# Editing a minibinder against a DUF4442 domain-containing protein

The surface that the binder covered on this DUF4442 domain-containing protein consisted of an exposed β-strand edge, the sheet beside it, and neighbouring helices and loops rich in aromatic and other nonpolar side chains. The binder was a 70-residue minibinder. All structures and binding outcomes described here were computed rather than measured.

Target sequence: MSNYKYRIFMLFKLPAAWLMGVKVSMINNSSCICTLKYRWINQNPFKSIFWAAQGMAAEFATGVLLMREIELSNKNISMLLVDLEGNFTKKAIGKISFKCDKGLMIKEEVSSLNSQKTKSTIWIDSIGIDETGQEVSKFKFNWSILLKK

Starting binder: GVYIKSIDVDREGNTYNITIRLKPYDADTNKIYLPLAGISPIDPDDDGITYKIRVIPEYEDEDEVLEKLN

Predicted starting complex, target first:
């Protein structure tokens, strides 16, 4: 039950991700795991999870760690996705877990922003693992962040 | 407006490289929309076929968008 607030956030701010069934299963200072289960609504024509639906779960795992660090910093920082890359190596069937373990790197980058360094861009990866422990996809998201004012 | 600008497909051996360029920012509403690509690639399996997908959101002025976002 610890992650119900992210389902509420998705419902109101990211309704497509909510509809696809993206859920936060674990989050701490260093990492986040978002899960996505095969459903008719998120399928591709070959009855596996559509690449863009995987992308939503993978992105949220990176984005939520960044949002959390921005909030904890008490700085007026905006964030924007400016690039992404996905590598798809196995069919995504069943329940897929997308993990980002870059929380420390994210914290360091957010902490580095000040009046002399107001902008940064960072590549943050997220890896999708199926129930057999095998990688089905790997995503890299390029987040741009800006300290306003 | 928001739209898909181009989709480029290139094959290198058993890897399909797909690059999607799109305009995701709607200045009138101050919102980001990432429209799903119309490509539904064949999922990889034991045949050794893999897919690499690059999505490049294009902003006329990235800094201006960052300043305007809430």
């Amino acid at each position: 039950m610890s992650n119900y607030k992210y389902r509420i956030f998705m419902l109101f701010k990211l309704p497509a991700a909510w509809l696809m069934g993206v859920k936060v299963s674990m989050i701490n200072n260093s990492s986040c795991i978002c899960t996505l289960k095969y459903r008719w609504i998120n399928q591709n024509p070959f009855k596996s999870i559509f690449w863009a639906a995987q992308g939503m779960a993978a992105e949220f795992a990176t984005g939520v760690l960044l949002m959390r660090e921005i909030e904890l910093s008490n700085k007026n920082i905006s964030m924007l996705l400016v690039d992404l890359e996905g590598n798809f190596t196995k069919k995504a069937i069943g329940k897929i877990s997308f993990k980002c373990d870059k929380g420390l790197m994210i914290k360091e980058e957010v902490s580095s922003l000040n009046s002399q360094k107001t902008k940064s861009t960072i590549w943050i990866d997220s890896i999708g693992i199926d129930e057999t422990g095998q990688e089905v996809s790997k995503f890299k998201f390029n987040w741009s962040i800006l300290l306003k004012k | 407006g928001v739209y898909i600008k181009s989709i480029d497909v290139d094959r290198e051996g058993n890897t399909y490289n797909i690059t999607i360029r799109l305009k995701p920012y709607d200045a009138d509403t101050n919102k980001i929309y990432l429209p799903l690509a119309g490509i539904s690639p064949i999922d990889p399996d034991d045949d050794g076929i893999t897919y690499k997908i690059r999505v490049i959101p294009e902003y006329e002025d990235e800094d201006e968008v960052l300043e305007k976002l809430n």

In the starting model, the binder's third strand paired with the target's edge strand at L84, G86 and F88, while its second helix lay across the target's L80 and L146. Each variant was made from the best design so far, called the parent, and compared with it. Edits always refer to binder residues.

1. T50S removed a methyl group from a third-strand threonine that rested against the target's T89. The predicted stability of the complex was essentially unchanged, and the parent stayed. Serine kept the contact, so the methyl probably contributed little.

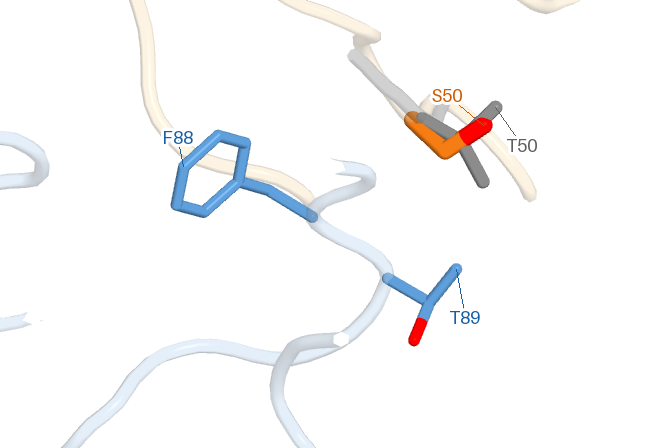
T50S beside target F88 and T89, with the old side chain in gray, the new one in orange and target residues in blue. Only one of the repeated predictions is pictured each time, with dashes for its possible hydrogen bonds; the text counts only contacts that most of the models share.

2. V55H replaced a third-strand valine that touched target W51 and L84 and shared backbone hydrogen bonding with L84. It was predicted to destabilize the complex severely. The binder could no longer be placed reliably, which suggested that a polar ring fitted poorly among these nonpolar neighbours.

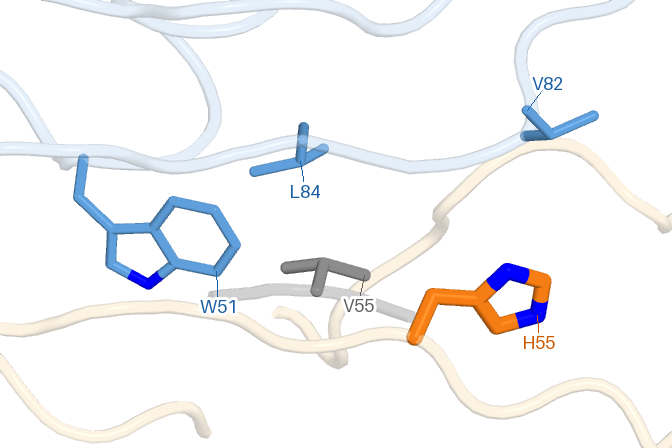
V55H with target W51, V82 and L84.

3. V55L put leucine at the same site between target W51 and L84. Predicted stability hardly moved, and valine was retained. Leucine preserved the pairing with L84 but lost W51, while binder I42 gained a backbone hydrogen bond to target N44. The site apparently tolerated some extra bulk if it was aliphatic.

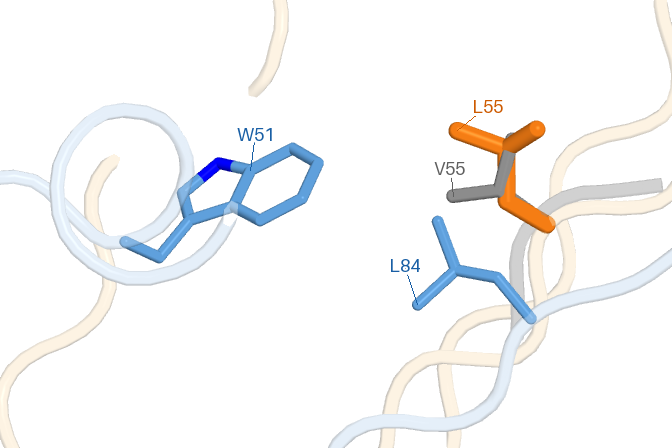
V55L next to target W51 and L84.

4. N30E + P57M changed a loop asparagine with no lasting target contact and a third-strand proline lying against target V82. The pair was predicted to stabilize the complex and became the parent. Binder M57 touched target L81, V82 and D83 and formed a backbone hydrogen bond with V82, while binder E30 found no regular partner. Proline lacks an amide hydrogen, so replacing it plausibly extended the strand pairing, although neither edit was tested alone.

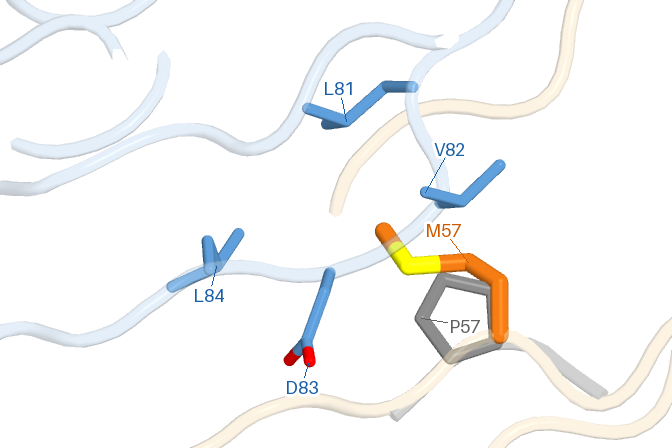
P57M along target residues L81 to L84.

5. S40I altered a loop serine that only grazed target W51 in the parent. This edit was predicted to stabilize the complex and was carried forward. The backbone of I40 hydrogen-bonded to W51, while binder P41 lost contact with target F46. Because the new bond came from the main chain, isoleucine may have acted by favoring a suitable loop conformation.

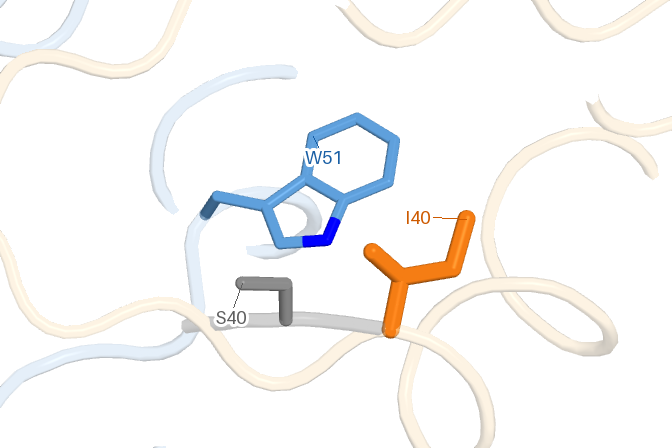
S40I beside target W51.

6. D46K + Y59W + L66V involved a loop aspartate free of the target, a loop tyrosine that touched target L80 and V82 and hydrogen-bonded to the L81 backbone, and a second-helix leucine seated among target S78, M79, L80, S144 and L146. The combination was predicted to destabilize the complex. Tryptophan lost the hydrogen bond, and valine gave up M79, S144 and a backbone bond to S78. Either the missing hydroxyl or the shorter reach could have been responsible.

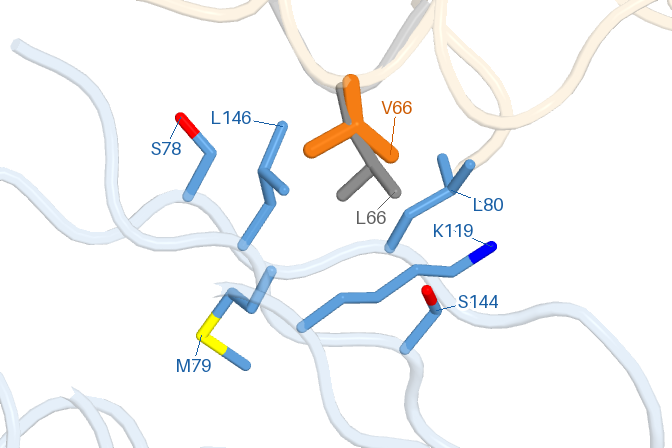
L66V among target S78, M79, L80, S144 and L146.

7. E30K + I53V + E62F changed residues across the interface. In this parent, binder E30 lay against target L14, P15 and A16 and hydrogen-bonded to the A16 and A17 backbone. Third-strand I53 touched target W51 and F88, and second-helix E62 made a salt bridge to target K119 and a hydrogen bond to S144. Strong destabilization was predicted. Valine kept its contacts, but lysine disengaged and phenylalanine retained only target V82, making the lost polar interactions the likelier cause.

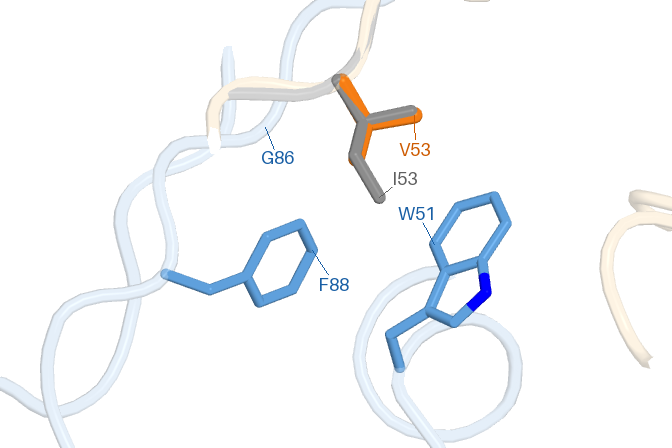
I53V with target W51, G86 and F88.

8. D43F + I53R + L66I replaced a loop aspartate salt-bridged to target K91, the isoleucine against target W51 and F88, and the leucine over target L80 and L146. Together they were predicted to destabilize the complex greatly, and no dependable binding arrangement emerged. Forcing a charged arginine between aromatic rings was a plausible cause, though the other edits could have contributed.

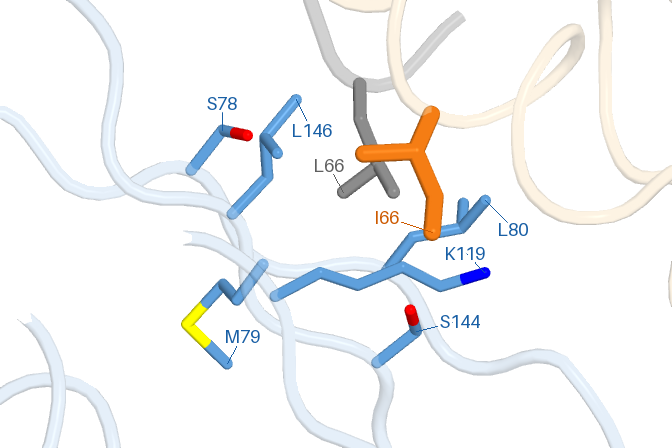
L66I near target S78, M79, L80, S144 and L146.

9. I49L + R54Q + L66V combined edits to a noncontacting loop residue, a third-strand arginine salt-bridged to target D83, and the same leucine over target L80. The complex was predicted to be much less stable. Glutamine kept only a contact with target E85, and valine again missed target M79 and S144. Losing a charge pair probably compounded the looser helix packing.

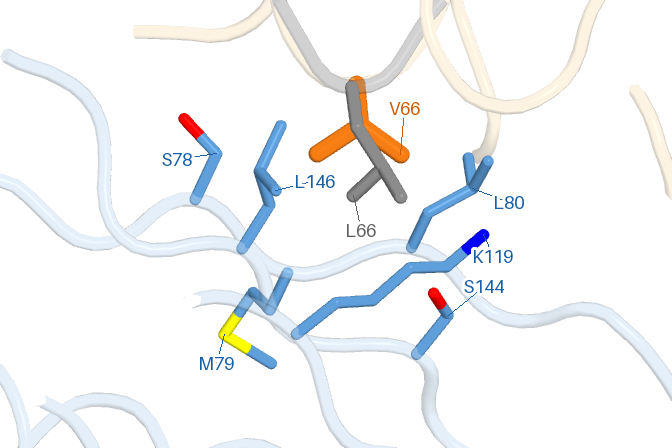
L66V facing target S78, M79, L80, S144 and L146.

10. P41F exchanged a loop proline that leaned on target P45. The edit was predicted to destabilize the complex. Phenylalanine kept P45 and also reached target F50, while binder E30 lost target P15. These contacts offered no clear explanation.

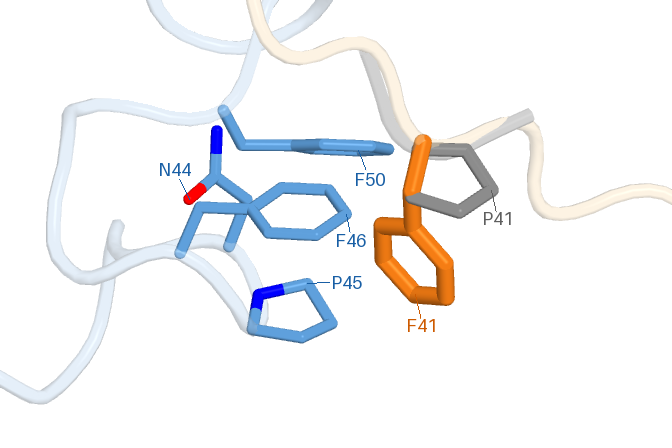
P41F with target N44, P45, F46 and F50.

11. E67D shortened a second-helix glutamate that touched target L146. It was predicted neither to stabilize nor to destabilize the complex appreciably, and was not kept. Aspartate merely brushed target L146 and K148, suggesting that the original contact was dispensable.

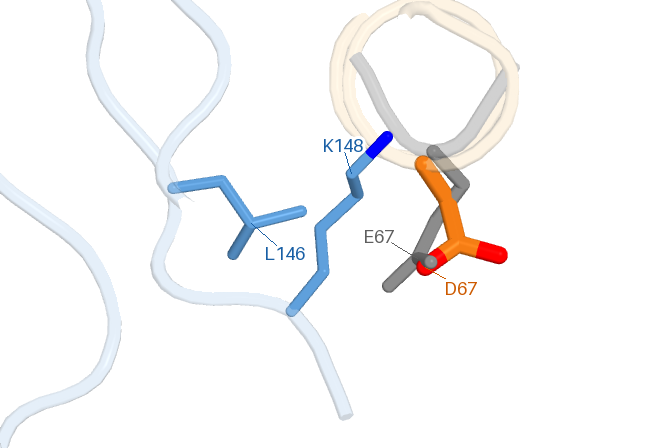
E67D beside target L146 and K148.

12. L34A + I49K + L69R changed a first-helix leucine touching target A16, a loop isoleucine off the interface, and a leucine near the C terminus resting on target L80. A large destabilization was predicted. Alanine lost its hold on the target, and lysine found no partner. Arginine still touched L80 and added a hydrogen bond to the target's M79 backbone, which apparently could not make up for the missing leucines.

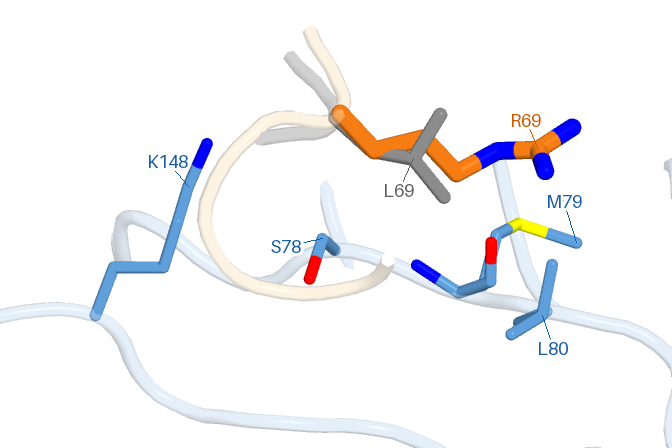
L69R with target S78, M79, L80 and K148.

13. Y16I + P41F paired an edit to a noncontacting second-strand tyrosine with replacement of the proline against target P45. This variant was predicted to destabilize the complex. Phenylalanine again reached target F50, but binder E30 lost target L14 and P15, and binder L36 lost target W51. The local gain may have come at the expense of fit elsewhere.

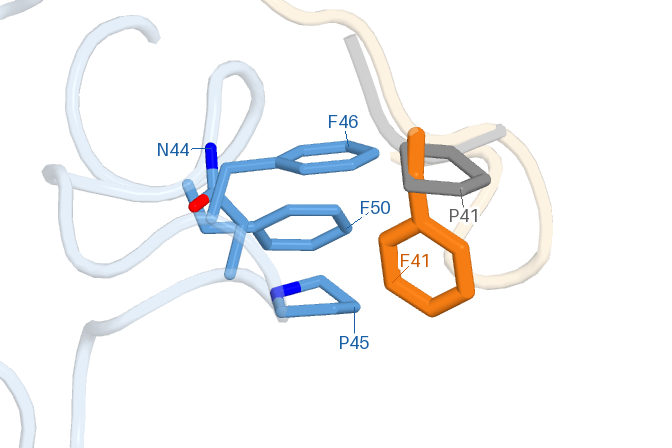
P41F near target P45, F46 and F50.

14. A37R enlarged a first-helix alanine that touched target F50. The prediction was about level with the parent, which was retained. Arginine stayed against F50 and hydrogen-bonded to the backbone of target I41. The cost of ordering and desolvating a long charged side chain may have cancelled that gain.

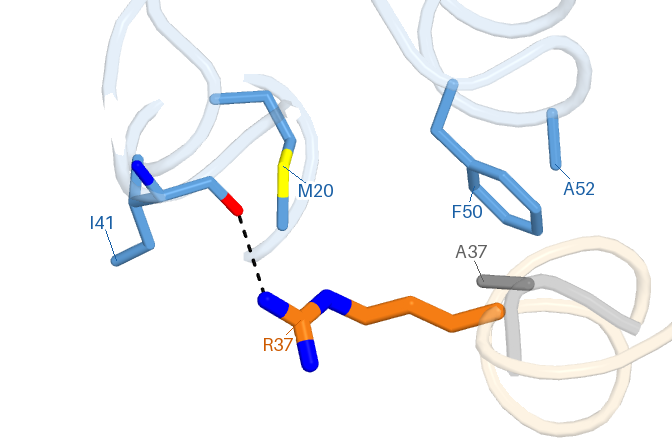
A37R among target M20, I41, F50 and A52.

15. R11Q + P41F + T50S altered a first-strand arginine with no persistent target contact, the proline against target P45 and the threonine against target T89. Little change in stability was predicted, and the parent stood. Phenylalanine reached target F50 as before, binder T29 gained target E59, and binder I20 lost target W51. Why P41F was tolerated in this company remained unclear.

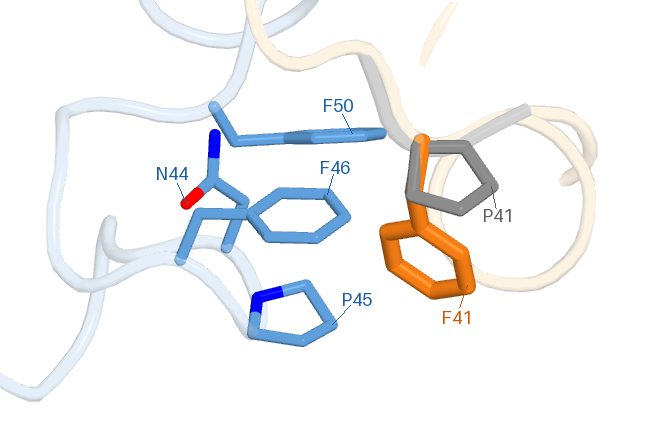
P41F alongside target N44, P45, F46 and F50.

16. L36S + V65E put polar residues in place of a first-helix leucine on target W51 and a second-helix valine on target L80. The pair was predicted to destabilize the complex sharply. Serine made no lasting contact, glutamate only skimmed L80, and binder M57 lost target L81. Both helices probably relied on nonpolar packing, though the effects could not be separated.

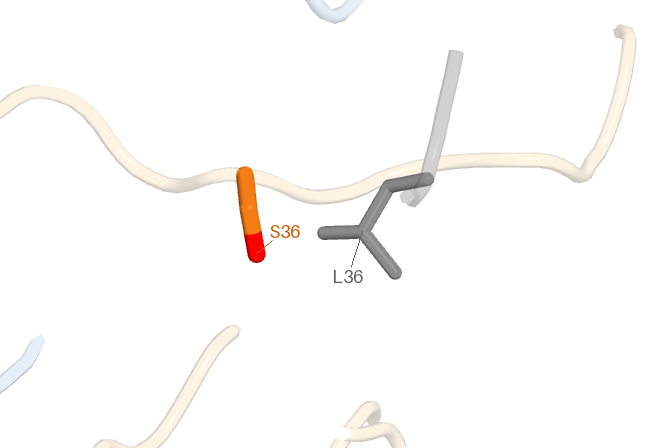
L36S with the old binder laid onto the new pose and no target residue close enough to draw.

17. I20N + L69S replaced a second-strand isoleucine touching target W51 and the leucine on target L80. The predicted result was a strongly destabilized complex. Both contacts disappeared, although serine kept a backbone hydrogen bond to target K148. Variant 15 had lost the I20 contact without penalty, so the cause may have been the uncovering of L80 or a disturbance of the binder's own fold by asparagine.

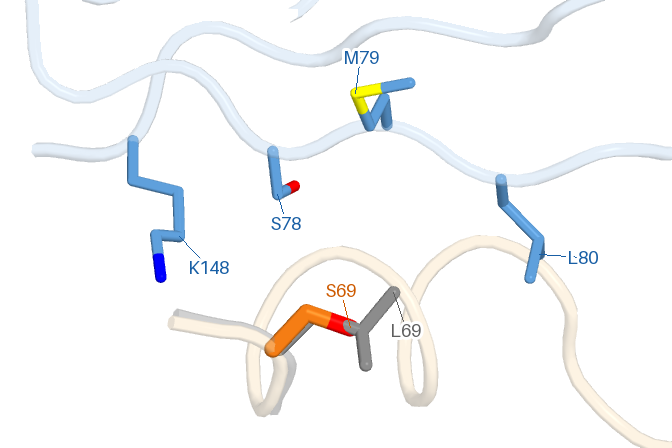
L69S beside target S78, M79, L80 and K148.

18. K31G + P35L + D46E changed two loop residues and a first-helix proline, none in regular contact with the target. The variant was predicted to stabilize the complex and became the parent. Leucine settled against target A16 and M56, glycine lightly touched target L14 and A16, and glutamate stayed free. Binder L34 gained target W51 and A52, whereas binder I20 lost W51 and binder E30 left target L14 and P15 to sit near the like-charged target E59. Better nonpolar seating of the first helix probably outweighed these costs, but no edit was isolated.

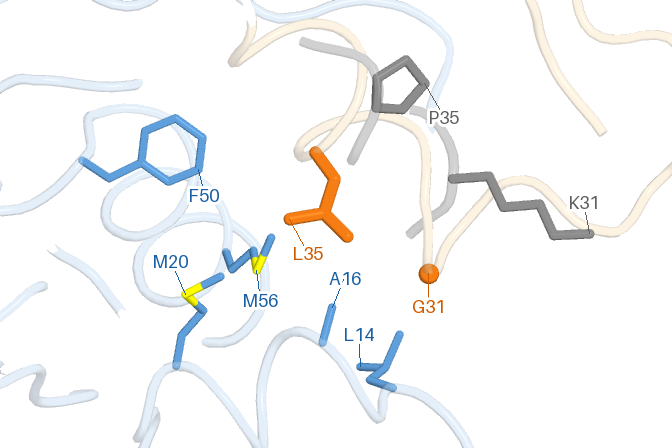
P35L and K31G near target L14, A16, M20, F50 and M56, with the old binder laid onto the new pose.

19. P24A replaced a second-strand proline that did not engage the target. Predicted stability stayed about the same, and the edit was not adopted. Alanine also made no contact. Binder E30 moved from target E59 back to L14, P15 and A16, while binder Y33 lost target L81 and binder L34 lost target W51, changes that may have offset one another.

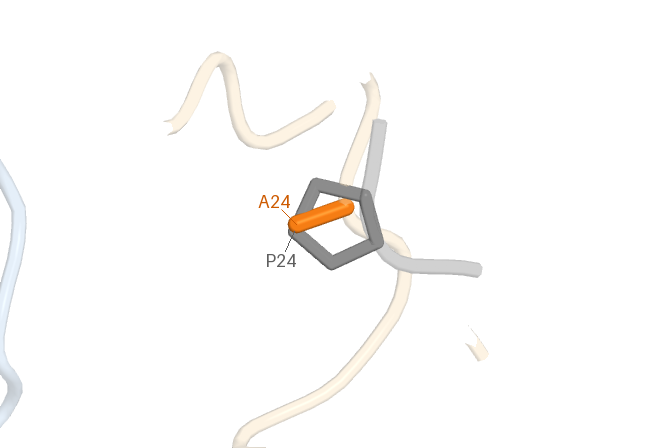
P24A, with no target residue near enough to draw.

The best design was variant 18, which carried N30E + K31G + P35L + S40I + D46E + P57M. It had a confidently modelled interface and was predicted to form a far more stable complex than the starting binder.

Final binder: GVYIKSIDVDREGNTYNITIRLKPYDADTEGIYLLLAGIIPIDPDEDGITYKIRVIMEYEDEDEVLEKLN

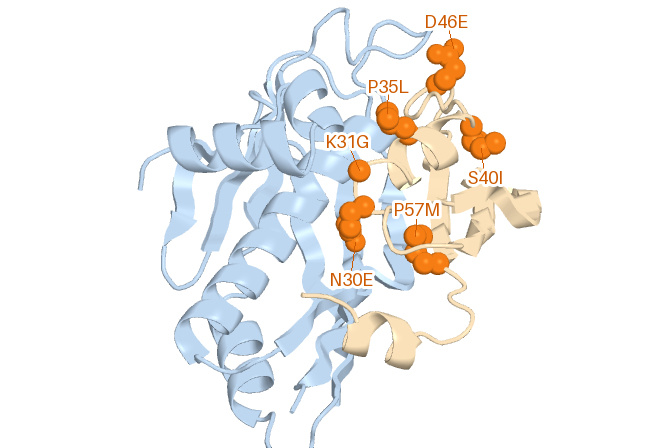
The whole final complex, with the target in pale blue, the binder in pale orange and side chains that differ from the start as orange spheres.

The predictions favored a binder that paired a strand with the target's edge from V82 to F88, using the backbone of binder Y51, I53, V55 and M57. Positions 53 and 55 suited aliphatic side chains, with valine or leucine acceptable at 55, and the longer pairing came with methionine in place of proline at 57.

They also favored nonpolar cover beside that strand. Binder L34 and L35 covered the patch formed by target A16, W51 and M56, and isoleucine was preferred to serine at binder position 40, whose backbone bonded to W51. Binder Y59, V65, L66 and L69 surrounded target L80, with leucine at 66 reaching further than valine. Complementary charges completed the modelled interface: binder D43 with target K91, binder R54 with target D83, and binder E62 and D63 with target K119.

The predictions disfavored histidine at binder position 55 and usually phenylalanine at 41. On the less direct evidence of combined edits, they also argued against removing the salt bridges, placing a charge at 53, using β-branched residues at 66, or making 20, 34, 36, 65 or 69 small or polar. An added peripheral contact was not enough by itself: the favored designs kept the strand pairing, nonpolar cover and charge pairs together.